The target was a bacterial toxin of the BrnT family: MRYSWDEKKARINFEKHGIRFEEAQVIWSDPFAIEFLDSEEILKEERYLRIGINPARGTLLVVYCERDDGETIRIISARRATSFERQTYEKELRS

The starting design was a 93-residue minibinder: DLDEFAEALLEKLFDVLDSNDGRMSLEEIKSIFMEVYKEYGPDIDKEEFMKAVDEILKGYAEDMEDFDEYDFRSSIVFFVHALKKRFEKLLQQ

Computed backbone of the complex, before any changes:
């Protein structure tokens, strides 16, 4: 699995949210991460949400798409999960 | 049909988000939920629907102050999936 992103977008994301995309990719190591298909507005490149834990940063929500027949994860944005999103993730763990 | 409700909700929320220059208040979000519920709503009691919406919005209230357009878009998708999942469970009761 490879990870990629636009460096300018990564810098803007860090300035806004304090999350580096290198930190965001850590949630792919979370076996309990939850994925959703994003809105269908993106017809040629499906966009996904992933919520998972980075031990150093807490629960993160990451927007990404897949490239190269799923061999590459392209990170679009990353932020800390809201209280609701984190509680939902934690509730799913206990199920 | 929950799939039809979810699609209508996403479309309306994104339309308003685009019209509001990438921002929405909690009141606007709640108003849109009720508007779509009236037209496409699932076979769920209105009181149960309102309870679910209020619980979800309460969890977002403190976090939304610093949201940009991407934050709102990702939160909207999460809202809709969370509602759909919750209503699937309620409809099975």
């Amino acid at each position: 699995m490879r990870y990629s992103w636009d460096e300018k977008k990564a810098r803007i994301n860090f300035e806004k949210h304090g999350i580096r995309f290198e930190e965001a990719q850590v949630i792919w190591s979370d076996p309990f991460a939850i994925e959703f298909l994003d809105s269908e507005e993106i017809l040629k490149e499906e966009r996904y949400l992933r919520i998972g834990i980075n031990p150093a940063r807490g629960t993160l929500l990451v927007v990404y798409c897949e490239r190269d027949d799923g061999e590459t994860i392209r990170i679009i944005s990353a932020r800390r999960a809201t209280s609701f999103e984190r509680q939902t993730y934690e509730k799913e763990l206990r199920s | 049909d929950l799939d039809e409700f979810a699609e209508a909700l996403l479309e309306k929320l994104f339309d308003v988000l685009d019209s509001n220059d990438g921002r929405m208040s909690l009141e606007e979000i709640k108003s849109i939920f009720m508007e779509v519920y009236k037209e496409y709503g699932p076979d769920i009691d209105k009181e149960e629907f309102m309870k679910a919406v209020d619980e979800i919005l309460k969890g977002y209230a403190e976090d939304m102050e610093d949201f940009d357009e991407y934050d709102f878009r990702s939160s909207i998708v999460f809202f809709v999936h969370a509602l759909k999942k919750r209503f699937e469970k309620l409809l099975q009761q």

The site on the target combined hydrophobic strand residues (Ile34, Phe36, Leu49, Ile51, Leu61) with a helix bearing Phe84, Tyr89 and Leu93. Its polar side chains included Lys16, His17, Arg79, Thr82, Glu85 and Glu92. All structures and outcomes here were computed, with predicted complexes judged at their interface, and none was measured. Each trial mutated the best design so far, called the parent.

Trial 1 changed phenylalanine 78 to alanine and lysine 85 to glutamate, both in the binder's helix 4, and was predicted to impair binding. Neither this variant nor the starting design could be placed reliably on the target, so contacts could not explain the loss.

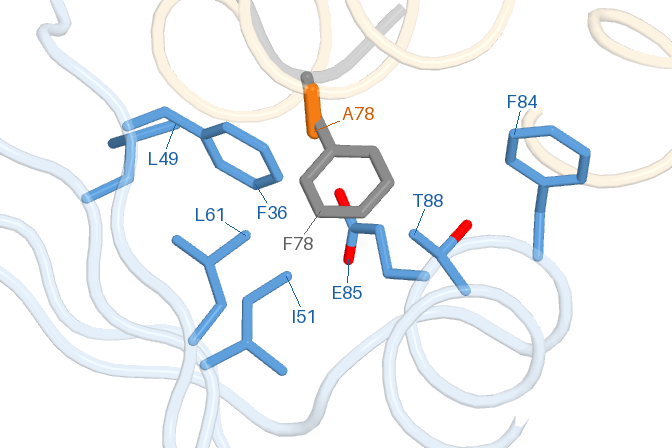
Phenylalanine 78 to alanine, with the old side chain gray, the new one orange and target residues, including Phe36, Leu49 and Ile51, blue. Here and below, any dashes link polar atoms that lie close in one sampled model; some don't hold up in repeat predictions, and the text doesn't count them.

Trial 2, glycine 59 to alanine in helix 3 and serine 75 to asparagine in helix 4, was also expected to hurt. Its placement was again uncertain, and the starting design remained the parent.

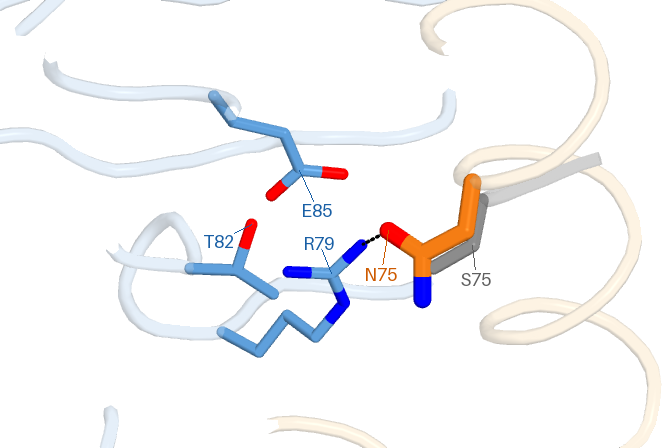
Serine 75 to asparagine, with target Arg79, Thr82 and Glu85.

Trial 3 paired glutamate 11 to arginine in helix 1 with aspartate 66 to glutamate in helix 3, for a large predicted gain. The binder now had a credible position, although Arg11 made no consistent contact and Glu66 only grazed target Lys16. These contacts did little to explain the gain. Both mutations were carried forward.

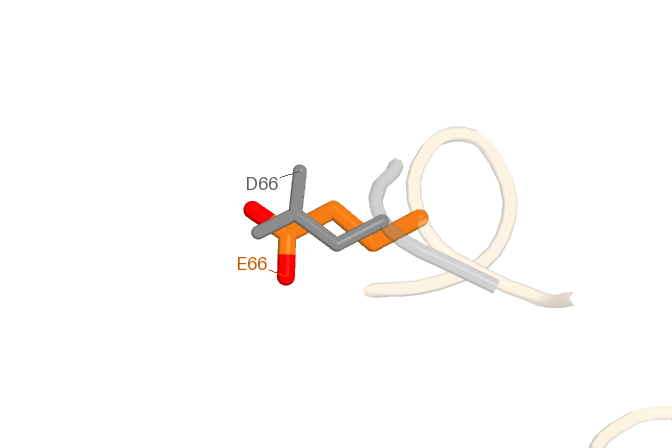
Aspartate 66 to glutamate, with no target residue near enough to show.

In trial 4, arginine 86 to asparagine in helix 4 was expected to reduce affinity. Arg86 had formed a salt bridge with target Glu92, which the shorter, neutral asparagine could not replace. Binder Phe78 also traded target Tyr89 and Leu93 for Phe36, suggesting that the bridge helped position the helix.

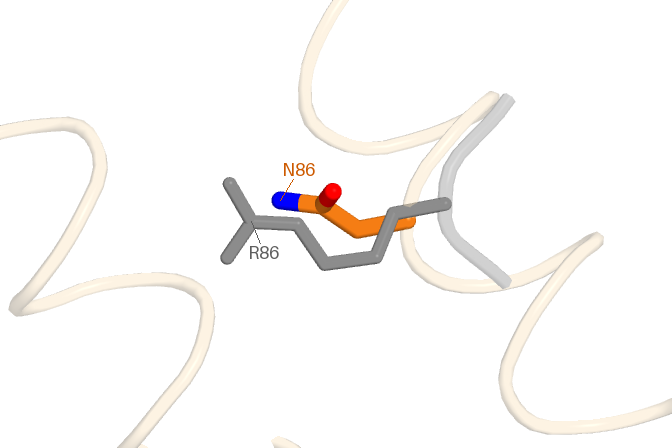
Arginine 86 to asparagine, with the old binder overlaid on the new pose and no target residue near enough to show.

Trial 5 changed phenylalanine 14 to glutamine in helix 1 and glutamate 66 to proline, and was predicted to bind worse. Position 14 exchanged packing against target Ser39 for a hydrogen bond to the backbone of Asp38, while position 66 lost its faint contact with target Lys16. Proline may also have strained helix 3.

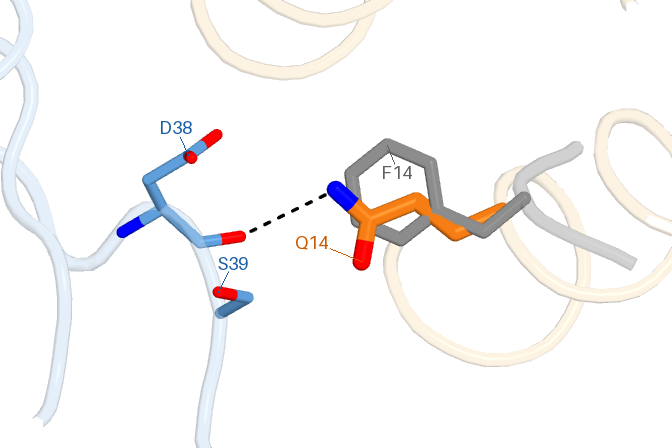
Phenylalanine 14 to glutamine, with target Asp38 and Ser39.

Trial 6 combined phenylalanine 14 to glutamine, aspartate 63 to tyrosine, glutamate 66 to isoleucine and phenylalanine 78 to tryptophan. The predicted loss was large, leaving no reliable placement. In the parent, Asp63 in helix 3 had rested on target Thr82, and Phe78 had nestled among target Ile51, Glu85, Thr88, Tyr89 and Leu93. Tryptophan may have overfilled that pocket, though any of the mutations could have contributed.

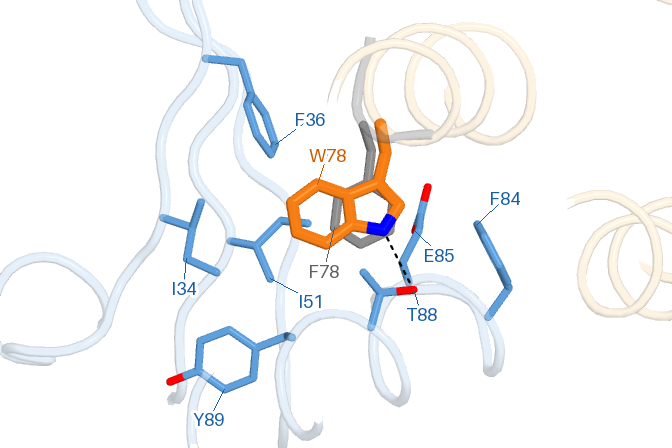
Phenylalanine 78 to tryptophan, with target residues including Phe36, Ile51 and Tyr89.

Trial 7, tyrosine 60 to phenylalanine in helix 3 and lysine 85 to phenylalanine, was predicted to improve binding. Position 85 still lay against target Leu93, where a hydrophobic ring plausibly fitted better than a charged lysine. Position 60, previously without a stable contact, now brushed target Phe84, and binder Phe78 reached target Phe36. The pair joined the parent.

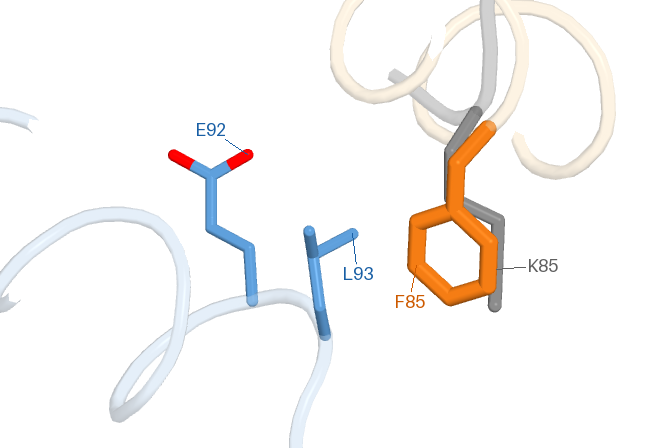
Lysine 85 to phenylalanine, with target Glu92 and Leu93.

Trial 8 changed arginine 73 to tyrosine and phenylalanine 85 to tyrosine, both in helix 4, and was expected to hurt. Tyr73 met target Leu43 and Val63, where arginine had lacked a lasting partner, and Tyr85 stayed on target Leu93. However, binder His81 lost a hydrogen bond to the backbone of target Leu37. The contacts offered no clear cause.

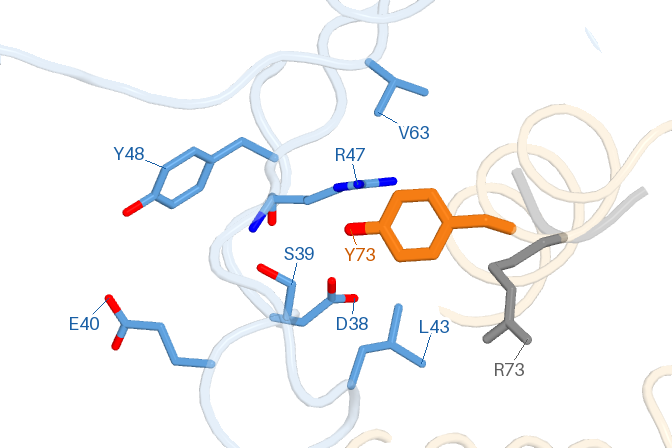
Arginine 73 to tyrosine, with target residues including Leu43, Arg47 and Val63.

In trial 9, leucine 10 to methionine in helix 1 and phenylalanine 85 to proline were predicted to impair binding severely. The complex became uncertain. Leu10 had made no regular target contact, so proline was the likelier cause: it removed the ring lying on target Leu93 and could have distorted helix 4.

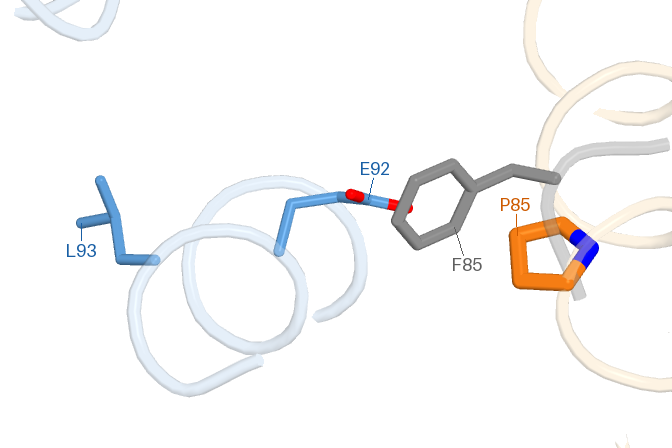
Phenylalanine 85 to proline, with target Glu92 and Leu93.

Trial 10, aspartate 71 to tyrosine in helix 4, gave a predicted loss. Asp71 had made a hydrogen bond to target His17 and a salt bridge with target Arg79. Tyrosine touched both residues but kept neither bond, suggesting that this basic patch preferred a small acid to a large ring.

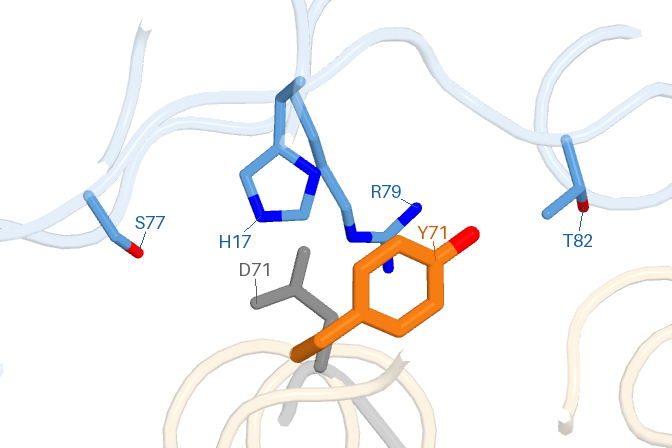
Aspartate 71 to tyrosine, with target His17, Ser77, Arg79 and Thr82.

Trial 11 changed phenylalanine 79 to leucine in helix 4 and left predicted binding essentially unchanged. Leucine kept the contact with target Phe84 but gave up Glu85 and Thr88. Binder Ile56 and Phe78 also picked up target Phe84, perhaps compensating. The parent retained Phe79.

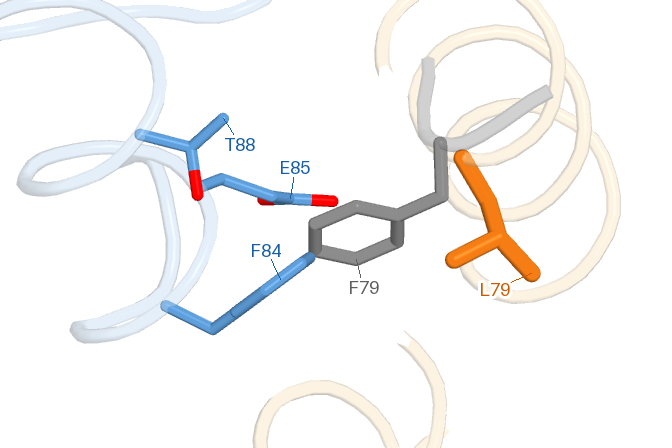
Phenylalanine 79 to leucine, with target Phe84, Glu85 and Thr88.

In trial 12, histidine 81 to glycine in helix 4 was expected to enhance affinity. Histidine had leaned on target Phe36 and bonded to the Leu37 backbone, whereas glycine only skimmed Phe36. Binder Ala82 gained contact with target Leu93, while binder Phe78 left target Phe36. Removing bulk may have let the helix settle, though the contacts alone did not show why. Gly81 was kept.

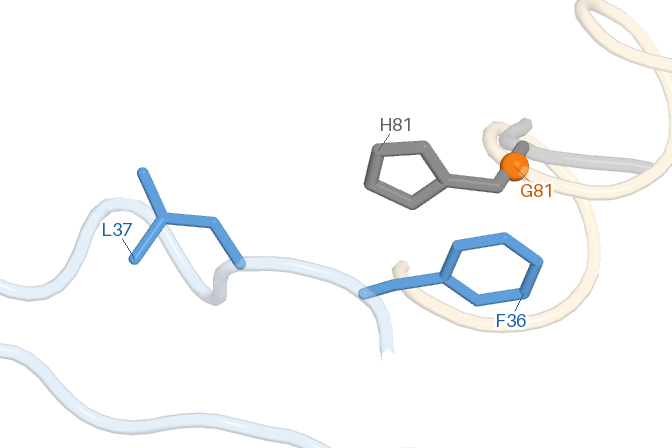
Histidine 81 to glycine, with target Phe36 and Leu37.

Trial 13 combined phenylalanine 14 to histidine, glutamate 55 to arginine, glycine 59 to alanine and phenylalanine 78 to methionine, and was predicted to bind far worse. No dependable complex emerged. Phe14 had only grazed target Asp38 and Ser39, as Glu55 and Gly59 in helix 3 had target Phe84. Losing the extensively packed Phe78 ring was therefore a plausible, though unisolated, cause.

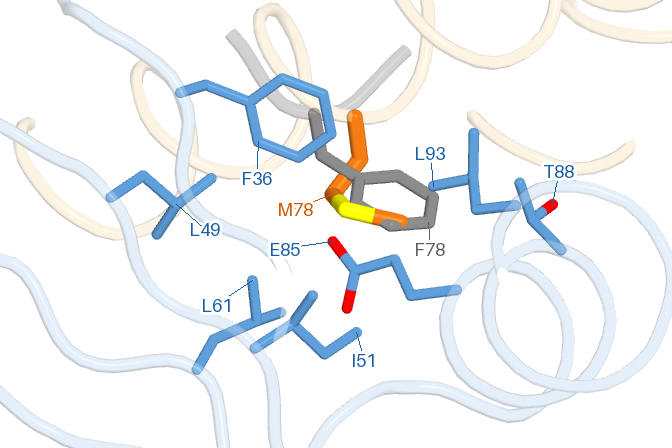
Phenylalanine 78 to methionine, with target residues including Ile51, Leu61 and Leu93.

Trial 14 combined glutamate 7 to alanine, aspartate 63 to alanine, tyrosine 70 to serine and valine 77 to alanine, and was predicted to bind better. In helix 4, position 70 swapped a glancing contact with target Arg47 for a hydrogen bond to Lys16, and position 77 kept target Asp38 but left Leu49. Position 7 in helix 1 still had no stable partner.

Position 63 let go of target Thr82, which now hydrogen bonded to binder Glu62, while binder Lys58 reached target Phe84. Smaller side chains may have allowed a closer polar fit, but the credit belonged to the set, and all four entered the parent.

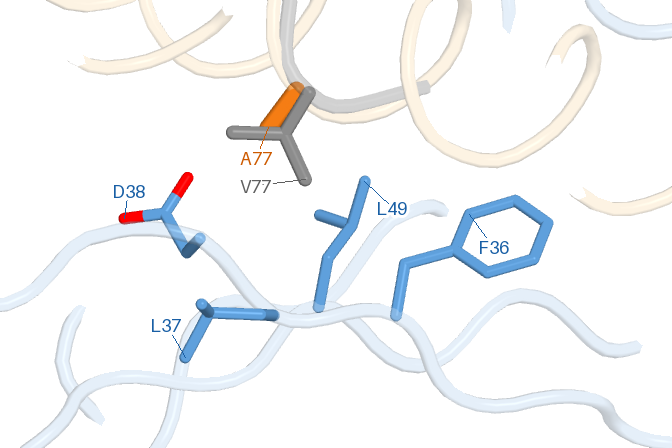
Valine 77 to alanine, with target Phe36, Leu37, Asp38 and Leu49.

Trial 15 changed glutamate 62 to glycine, glutamate 66 to arginine, alanine 77 to valine and phenylalanine 78 to lysine, for a large predicted loss. The binder no longer had a trustworthy position. Glu62 had engaged target Thr82, Ser83 and Phe84, while Glu66 had only brushed Thr82, and earlier parents had tolerated Val77. Stripping Glu62 and putting a charge into Phe78's hydrophobic pocket seemed the likeliest causes.

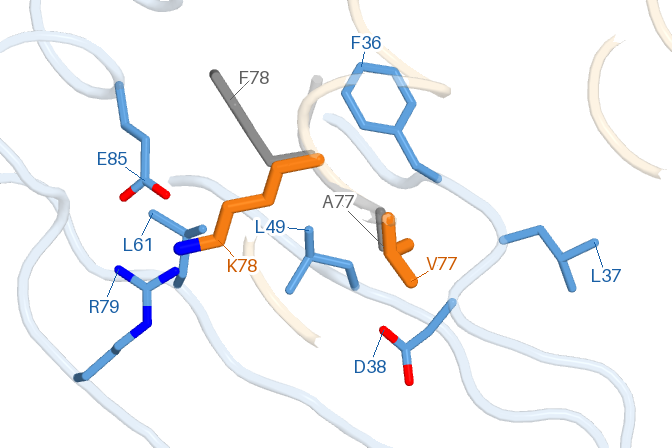
Phenylalanine 78 to lysine and alanine 77 to valine, overlaid on the parent's pose, with target residues including Phe36, Asp38 and Leu49.

In trial 16, phenylalanine 67 to isoleucine, in the loop before helix 4, and arginine 73 to glutamine were expected to reduce affinity sharply. Phe67 had covered target Arg79 and Thr82, but isoleucine reached only Arg79. Position 73 still skimmed target Asp38, and now Ser39 too. Binder Glu62 lost its hydrogen bond to target Thr82, and binder Lys58 came off target Phe84.

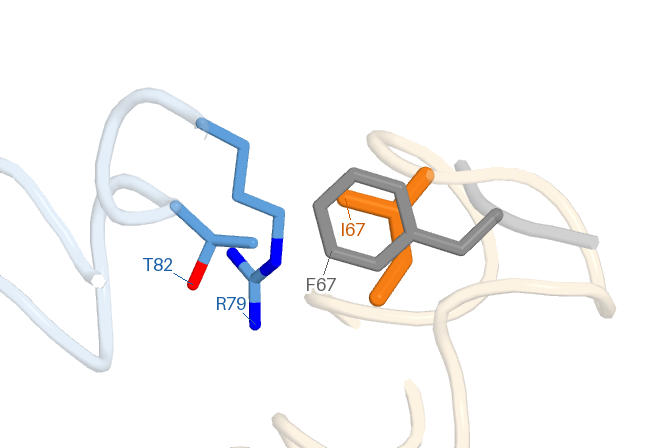
Phenylalanine 67 to isoleucine, with target Arg79 and Thr82.

Trial 17 paired isoleucine 56 to leucine in helix 3 with arginine 73 to glutamine, and was also predicted to bind far worse. Leu56 gained packing against target Phe84, Gln73 lightly touched target Asp38 and Arg47, and binder Arg11 formed a salt bridge with target Glu40. Yet the same Lys58 and Glu62 contacts vanished as in trial 16. That hinted at an indirect effect of the shared Gln73, which was never tested alone.

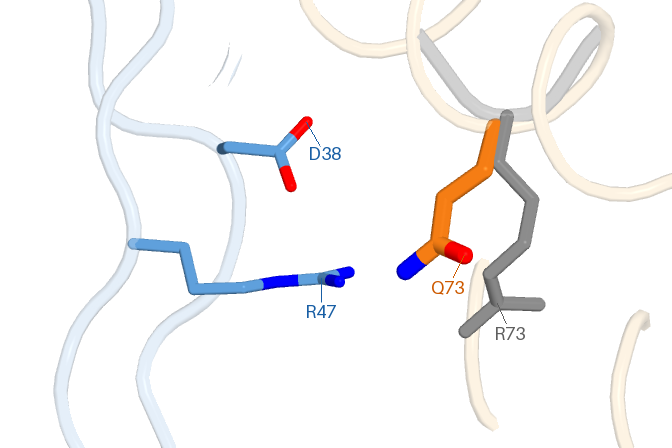
Arginine 73 to glutamine, with target Asp38 and Arg47.

The best design came from trial 14 and also carried the mutations of trials 3, 7 and 12. It had a confidently modelled interface and was predicted to bind far better than the start: DLDEFAAALLRKLFDVLDSNDGRMSLEEIKSIFMEVYKEYGPDIDKEEFMKAVDEILKGFAEAMEEFDESDFRSSIAFFVGALKFRFEKLLQQ

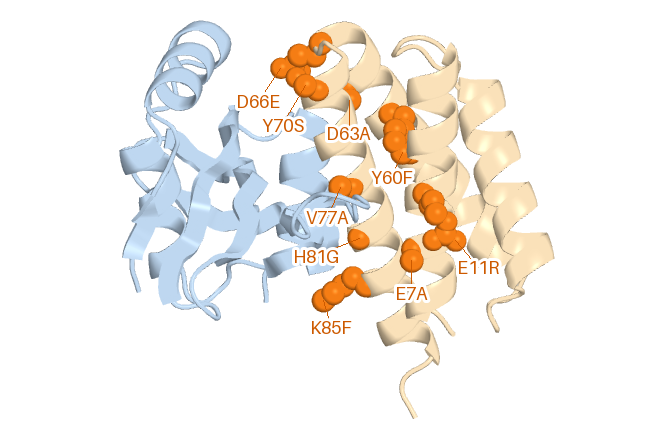
The final complex, with the target pale blue, the binder pale orange and side chains that differ from the start as orange spheres.

The predictions favored a binder whose helix 4 set Phe78 into the target pocket lined by Phe36, Leu49, Ile51, Leu61, Tyr89 and Leu93. Nearby, binder Ala82 and Phe85 covered target Leu93, either phenylalanine or leucine at binder position 79 served against target Phe84, and glycine was preferred to histidine at 81.

Around that core, they favored matched polar partners: binder Asp68, Ser70 and Asp71 for target Lys16, Asp71 also for target His17, and binder Arg86 for target Glu92. Binder Ser74 and Ser75 hydrogen bonded to target Arg79 and Glu85, while binder Lys58, Glu62 and Phe67 held the target stretch from Arg79 to Phe84. They disfavored giving up the charged side chains at binder positions 71 and 86. On the evidence of combined mutations only, they also argued against helical prolines and against replacing the binder's Phe78, Glu62, Phe67 or Arg73.